# Side-chain swaps in a nanobody designed against thioredoxin

The target is thioredoxin from an unclassified Streptomyces.

Target sequence: MALLTVTDVSFDTEVLHASGPVALLFWAEWAGAAKLVRAHLETVSDEYADRLTPAVLDIDQNPGTLPRYEETAIPVLMFFRDGAVAGKRVGAQSEGQIREFLDSLL

Starting nanobody, numbered sequentially along the chain: QVQLVESGGGLVQAGGSLRLSCAASRSVSSVEYVGWYRQAPGKQRELVADIISGYRPDYADSVKGRFTIARDNAKNTAYLQMNSLKPEDTAVYYCNALILGDTLTELWGQGTQVTVSS

The two are predicted to dock like this:
Amino acid sequence: MALLTVTDVSFDTEVLHASGPVALLFWAEWAGAAKLVRAHLETVSDEYADRLTPAVLDIDQNPGTLPRYEETAIPVLMFFRDGAVAGKRVGAQSEGQIREFLDSLL
Amino acid sequence: QVQLVESGGGLVQAGGSLRLSCAASRSVSSVEYVGWYRQAPGKQRELVADIISGYRPDYADSVKGRFTIARDNAKNTAYLQMNSLKPEDTAVYYCNALILGDTLTELWGQGTQVTVSS
Repeated sequence: MALLTVTDVSFDTEVLHASGPVALLFWAEWAGAAKLVRAHLETVSDEYADRLTPAVLDIDQNPGTLPRYEETAIPVLMFFRDGAVAGKRVGAQSEGQIREFLDSLL
Repeated sequence: QVQLVESGGGLVQAGGSLRLSCAASRSVSSVEYVGWYRQAPGKQRELVADIISGYRPDYADSVKGRFTIARDNAKNTAYLQMNSLKPEDTAVYYCNALILGDTLTELWGQGTQVTVSS
């Protein structure tokens, strides 16, 4: 399943004002751990398609969003619900860890 | 305790080739990611090529068609074949791996110098 591409401009609309939960990965092409988490999110996302929106934001192209949440390192996977962060995972995550994270918040 | 050891760097003339190797110091569990990075003096480290397990290799635009990344899972070794080398390829090359055991562990090698003379 394709991940929703979020930008600094679209973040409020696509994430904060989304009608359902959003799992947003902050990543960049130069970060291997972030690329791995992106691949893992793509793999598990079909299982969750009817319960949340899986999404990515490239911090090189969109440097303005992650600092709003006081994070400076990637990867960071944040779970948004009703305009607020309901949980986050910092650093590399396996597929199983991502499933555990999402299941705990749904 | 597991270490990544790069080898194969050196001095080569422009147009030449080198093959870098990255070997784990002992057997490791599932290798989920292998990447080659490089850093030239005064520049930020940049991704050169990588493999995510189950995916095709990916390459920086500056090396596409010239460099090839490969893995030999039986030997816990990754390779970077570098052809048609240019002076701007001069850098320290680092191997990076993400290993899945009980948790996901990130490893970096010490780096190997590649110098391309004109």

All structures and binding effects described here are computed; none is measured.

## Around target Gly32 and Leu36

In the starting design, binder Leu98 in CDR3 rests against target Ala33 and Leu36. True or false: L98S is predicted to impair recognition of the target?

Result: True, predicted recognition suffers, and Leu98 stays. Serine only grazes those residues, and binder Leu47 loses contact with target Lys35. A small polar side chain probably leaves this nonpolar patch poorly covered.

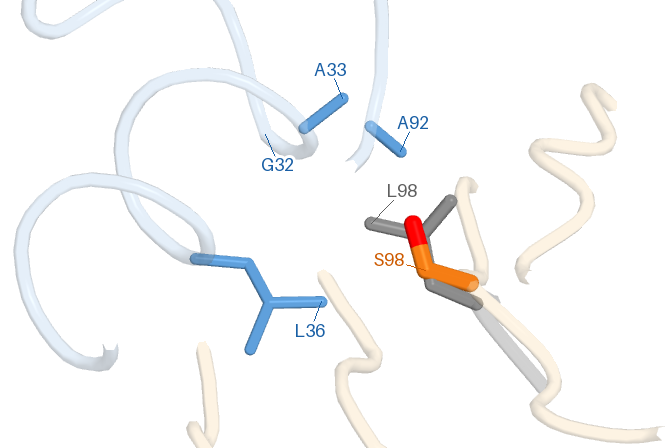
L98S beside target Gly32, Ala33, Leu36 and Ala92, with the old side chain gray, the new one orange and target residues blue. These views use one predicted model apiece and draw its polar contacts as dashes; the description keeps to bonds found in a majority of the models.

Binder Tyr33 in CDR1 lies against target Gly32. Could you tell me whether Y33E tends to improve or spoil predicted binding?

Result: It spoils predicted binding badly and is dropped. The variant has no reliable bound position. Glycine leaves backbone exposed for a ring to cover, a role that likely suits a flexible, charged glutamate poorly.

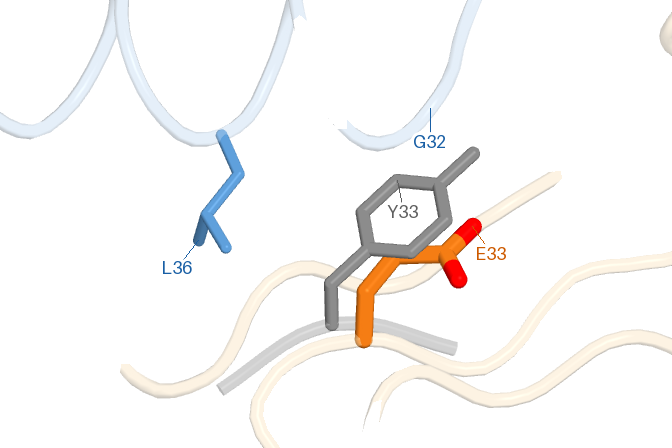
Y33E with target Gly32 and Leu36.

Binder Glu32 touches target Leu36, binder Tyr33 meets target Gly32, and binder Ile52 in CDR2 leans on target Lys35 and Ala39. Quick check on E32I+Y33H+I52W: predicted gain, loss or wash?

Result: A large predicted loss, so the starting design remains the current lead. No convincing complex forms in the model. Tryptophan may crowd the target helix, but the swaps cannot be judged separately.

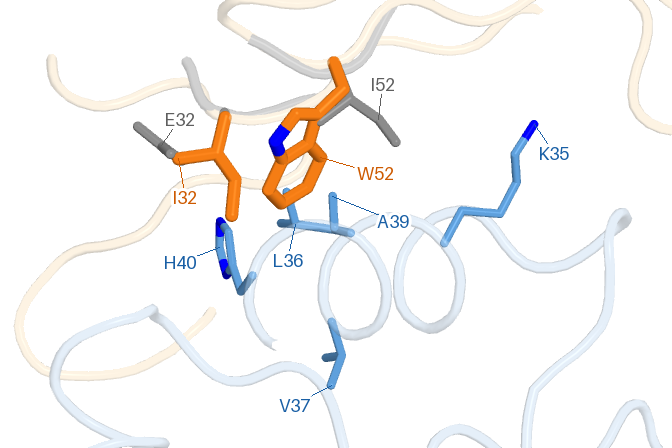
I52W and E32I laid onto the earlier design's pose, near target Lys35, Leu36, Ala39 and His40.

## The flanks near target Glu42 and Gln97

Binder Tyr55 in CDR2 sits against target Ala39. Would you say Y55R raises predicted binding?

Result: It does in the model, and this variant becomes the current lead. Arginine keeps the contact with target Ala39, hydrogen-bonds to its backbone and to target Thr43, and forms a salt bridge with target Glu42. Its long reach and positive tip seem to engage polar groups that tyrosine leaves unused.

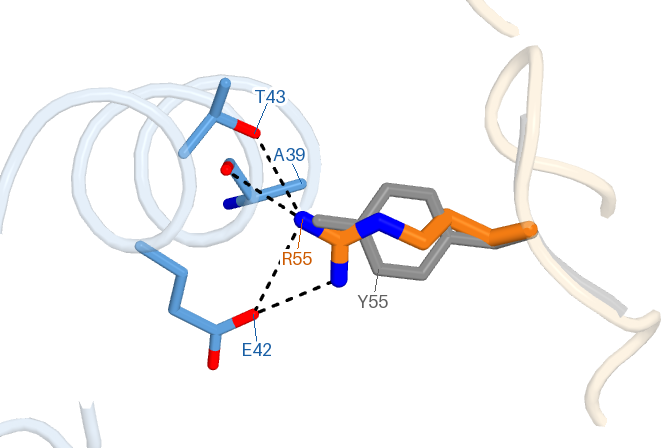
Y55R with target Ala39, Glu42 and Thr43.

Binder Leu104 in CDR3 contacts the target loop at Ala92 and Gln93. Does L104N weaken the modelled interaction?

Result: No, the modelled interaction tightens, and L104N joins Y55R in the current lead. Asparagine hydrogen-bonds to the backbone of target Ala92 and to target Gln97, while binder Leu100 settles against target Leu36 and Ser94. Both the amide's polar partners and this neighboring packing may contribute.

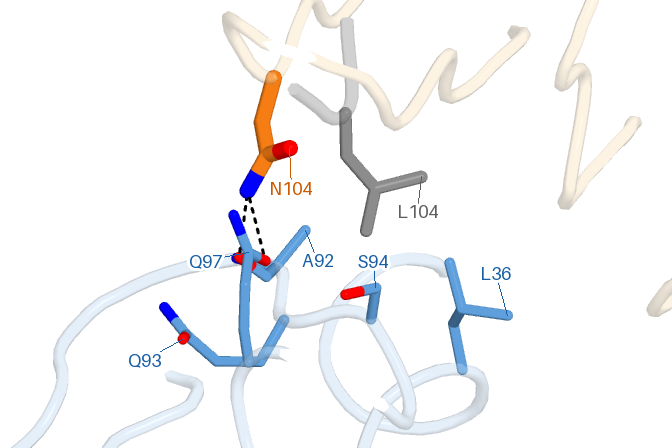
L104N with target Leu36, Ala92, Gln93, Ser94 and Gln97.

Binder Glu32 touches target Leu36, binder Asp50 in CDR2 forms a salt bridge with target Lys35, and binder Leu100 meets target Leu36 and Ser94. Which way does predicted affinity move with E32S+D50G+L100V?

Result: Sharply downward in the prediction, and the swaps are discarded. The nanobody can no longer be placed with confidence. Each swap shortens a side chain, so lost charge pairing and thinner packing may combine.

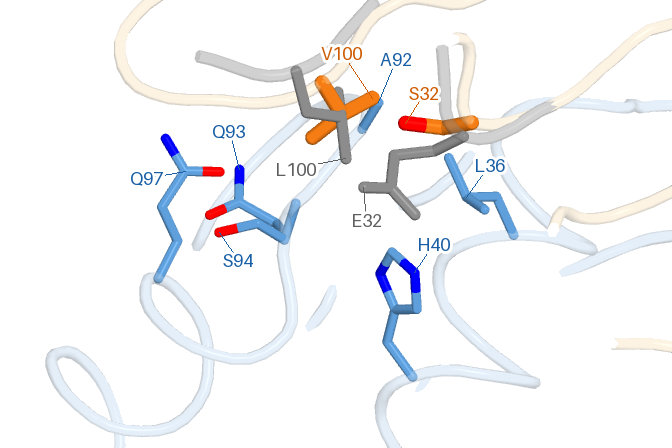
L100V and E32S near target Leu36, His40, Ala92 and Ser94.

Binder Arg55 bonds with target Ala39, Glu42 and Thr43, and binder Asn104 with target Ala92 and Gln97; binder Arg56 has no lasting target contact. True or false: R55Y+R56P+N104L is expected to impair recognition?

Result: True, predicted recognition declines, and the current lead stands. Binder Tyr55 merely rests on target Ala39, and binder Leu104 on target Leu36, Ala92 and Gln93. Binder Ile52 loses target Leu36, and binder Leu100 loses target Leu36 and Ser94. Undoing both earlier gains probably explains the decline, leaving proline's effect unknown.

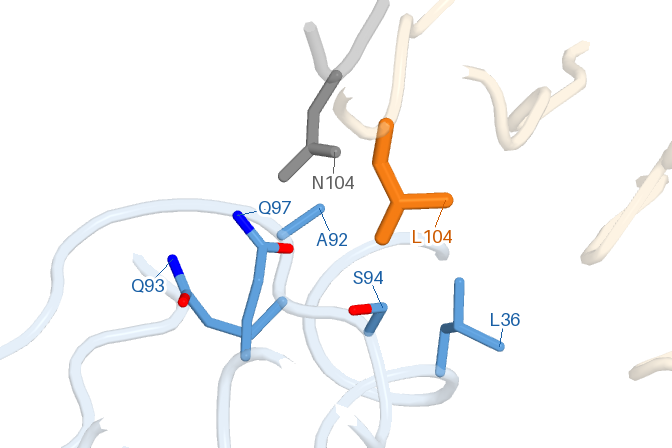
N104L with target Leu36, Ala92, Gln93 and Gln97.

## Along the target helix

Binder Tyr33 now covers target Gly32 and Leu36, binder Arg55 engages target Ala39, Glu42 and Thr43, and binder Leu98 meets target Ala33 and Leu36. Could you tell me whether Y33R+R55Y+L98Y tends to improve or spoil computed binding?

Result: It spoils computed binding severely and is not kept. No dependable bound arrangement emerges. Losing the ring at binder position 33 and the polar bonds at 55 are plausible causes, but no swap is isolated.

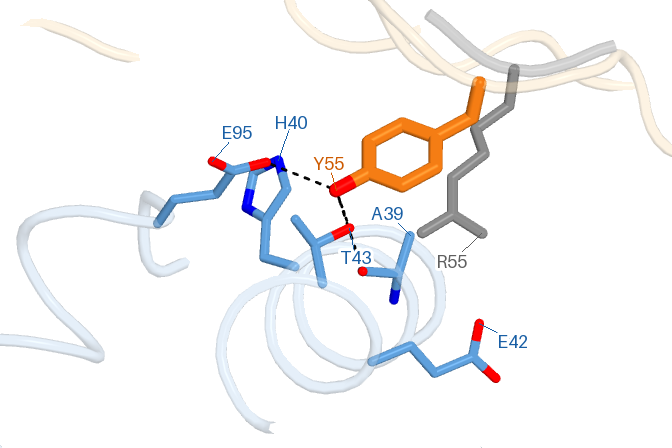
R55Y with target Ala39, His40, Glu42 and Thr43.

Binder Arg55 pairs with target Glu42 and hydrogen-bonds to target Ala39 and Thr43. Quick check on R55V: predicted gain, loss or wash?

Result: A predicted loss, so Arg55 stays. Valine makes no persistent contact with the target. Since bulky tyrosine also does worse than arginine, the position appears to reward charge and hydrogen bonding as well as reach.

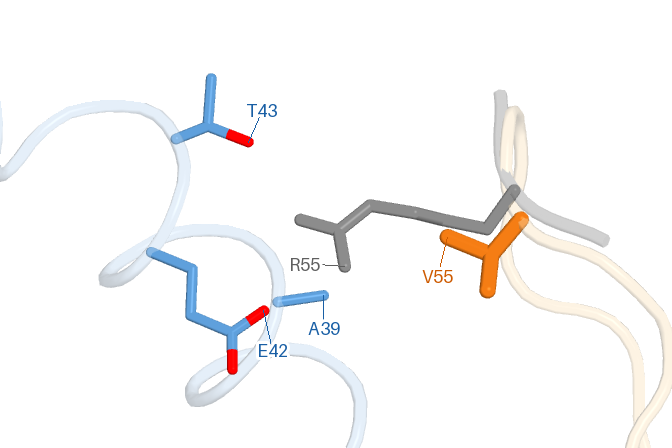
R55V with target Ala39, Glu42 and Thr43.

Binder Asp50 and Asp58 form salt bridges with target Lys35, with Asp58 also near the like-charged target Glu29. Binder Ile52 lies across target Lys35, Leu36 and Ala39. Would you say D50E+I52Y+D58G raises predicted binding?

Result: It doesn't; it lowers predicted binding greatly, and the current lead is unchanged. The model finds no trustworthy placement. Lengthening one acid, removing the other and enlarging their neighbor may together disrupt the fit around target Lys35.

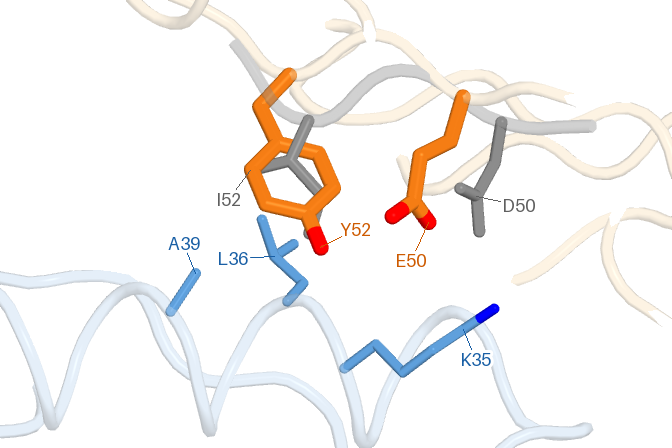
I52Y and D50E with target Lys35, Leu36 and Ala39.

Binder Asp50 pairs its negative charge with target Lys35. Does D50Q weaken the modelled interaction?

Result: Yes, the modelled interaction weakens greatly, and Asp50 is retained. Glutamine still touches target Lys35, but the salt bridge is gone. Binder Asp58 no longer sits close to target Glu29, yet any relief from repulsion fails to compensate. A neutral amide is apparently a poor substitute for the charge.

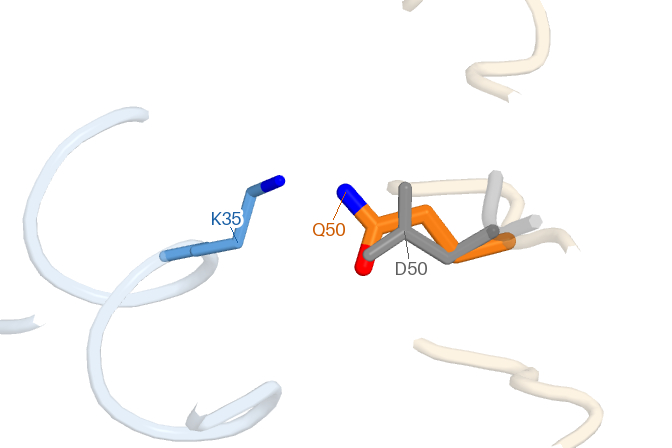
D50Q with target Lys35.

## CDR3 and the surface around target Leu36

Binder Leu98 contacts target Ala33 and Leu36, binder Asp102 has no regular target partner, and binder Asn104 hydrogen-bonds to target Ala92 and Gln97. Which way does predicted affinity move with L98Y+D102Y+N104L?

Result: Upward in the prediction, and all three swaps enter the current lead. Binder Tyr98 spans target Ala33, Leu36 and Ala92, while binder Tyr102 makes no stable contact. Binder Leu104 gives up asparagine's hydrogen bonds and rests on target Ala92 and Gln93. Elsewhere, binder Glu32 gains a hydrogen bond to target His40, and binder Leu100 leaves target Leu36 and Ser94.

A ring linking the target's helix and loop is a plausible benefit, though no variant tests it alone. L98Y is at least tolerated here, which suggests that its companions drive the loss in Y33R+R55Y+L98Y.

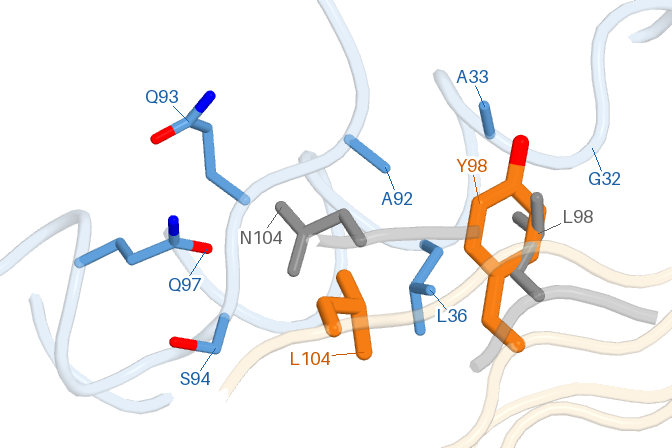
N104L and L98Y with target Ala33, Leu36, Ala92, Gln93 and Gln97.

Binder Tyr33 lies over target Gly32 and Leu36. True or false: Y33L is predicted to impair recognition?

Result: True, predicted recognition falls steeply, and Tyr33 stays. Leucine touches the same residues, so the contacts do not explain the drop. Tyrosine's flat shape or its hydroxyl may supply something that hydrophobicity alone cannot.

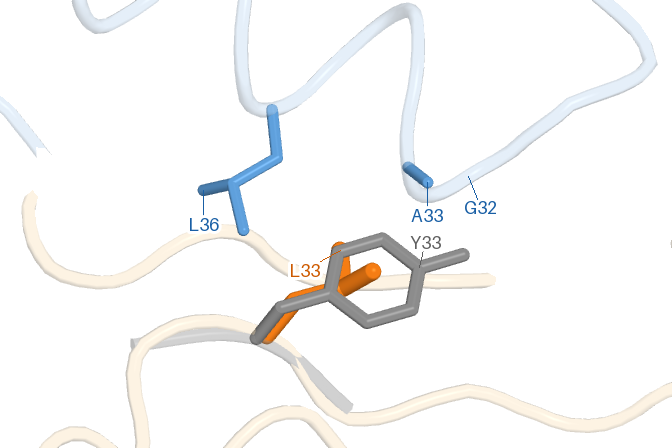
Y33L with target Gly32, Ala33 and Leu36.

Binder Gly101 in CDR3 has no sustained contact with the target. Could you tell me whether G101S tends to improve or spoil predicted binding?

Result: It seems to do neither in the model, and the current lead keeps glycine. Serine finds no target partner either, so the loop probably has room for a small side chain without profiting from it.

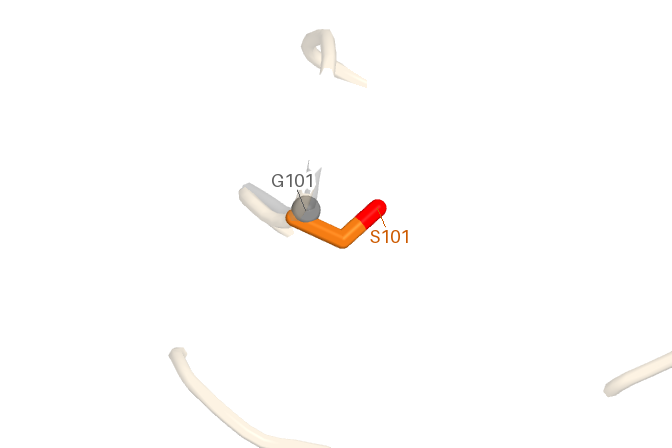
G101S, with no target residue near enough to draw.

Binder Ile99, also in CDR3, makes no consistent target contact. Quick check on I99L: predicted gain, loss or wash?

Result: A predicted wash, and the swap is not carried forward. Leucine likewise stays unengaged, and binder Glu32 loses its contact with target Leu36 at no evident cost. Exchanging similar side chains outside the contact surface likely changes little.

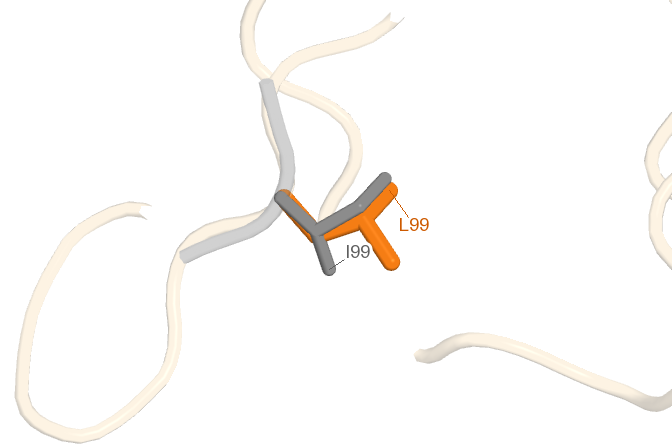
I99L, with no target residue in drawing range.

Binder Tyr33 covers target Gly32 and Leu36, binder Asp50 pairs with target Lys35, and binder Ile52 touches target Lys35, Leu36 and Ala39. Would you say Y33H+D50Y+I52M raises predicted binding?

Result: It doesn't; predicted binding drops heavily, and the swaps are set aside. No credible docked structure results. Binder positions 33 and 50 are each sensitive to other single swaps, so either could be responsible; methionine's part is unresolved.

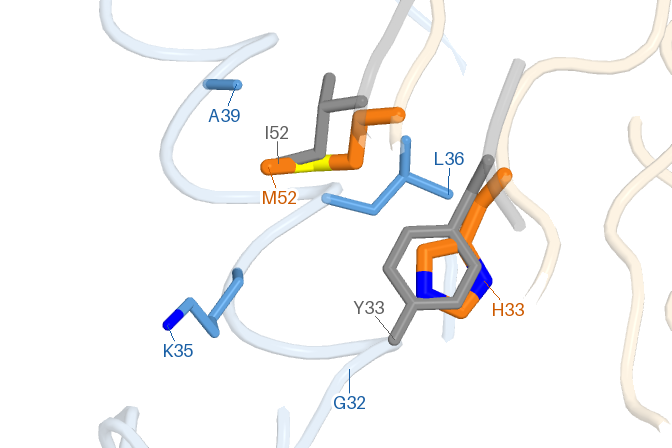
I52M and Y33H with target Gly32, Lys35, Leu36 and Ala39.

## The whole interface

The best design overall carries Y55R+L98Y+D102Y, with position 104 back at its original leucine. It is predicted to bind far better than the starting nanobody, and its interface is modelled with confidence.

Final sequence: QVQLVESGGGLVQAGGSLRLSCAASRSVSSVEYVGWYRQAPGKQRELVADIISGRRPDYADSVKGRFTIARDNAKNTAYLQMNSLKPEDTAVYYCNAYILGYTLTELWGQGTQVTVSS

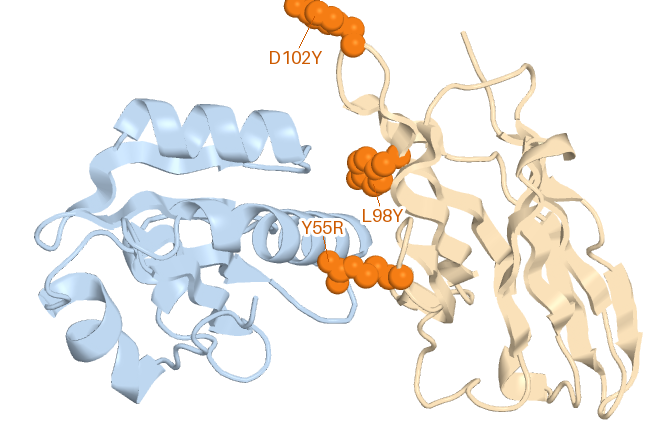
The final complex, with the target pale blue, the binder pale orange and side chains that differ from the start as orange spheres.

What does this target want from a binder?

The predictions favor broad side chains over target Gly32, Ala33 and Leu36. Tyrosine at binder position 33 outperforms both glutamate and leucine. Binder position 98 suits leucine or, in the best combination, a tyrosine that also reaches target Ala92.

They also favor complementary charges along the target helix: binder Asp50 facing target Lys35, and binder Arg55 bonding with target Ala39, Glu42 and Thr43. Binder Glu32, Ile52 and Asp58 add contacts but are changed only in combinations, so their individual needs are uncertain. The binder's framework contributes Tyr37, hydrogen-bonded to the backbone of target Gly32, and Leu47, against target Trp30.

Binder position 104 accepts either hydrogen bonding or nonpolar packing: asparagine does better as a single swap, yet the best design has leucine. Conservative swaps at binder positions 99 and 101 make little predicted difference.

The predictions argue against replacing binder Tyr33, neutralizing Asp50, giving up the long positive side chain at 55, or putting a small polar residue at 98.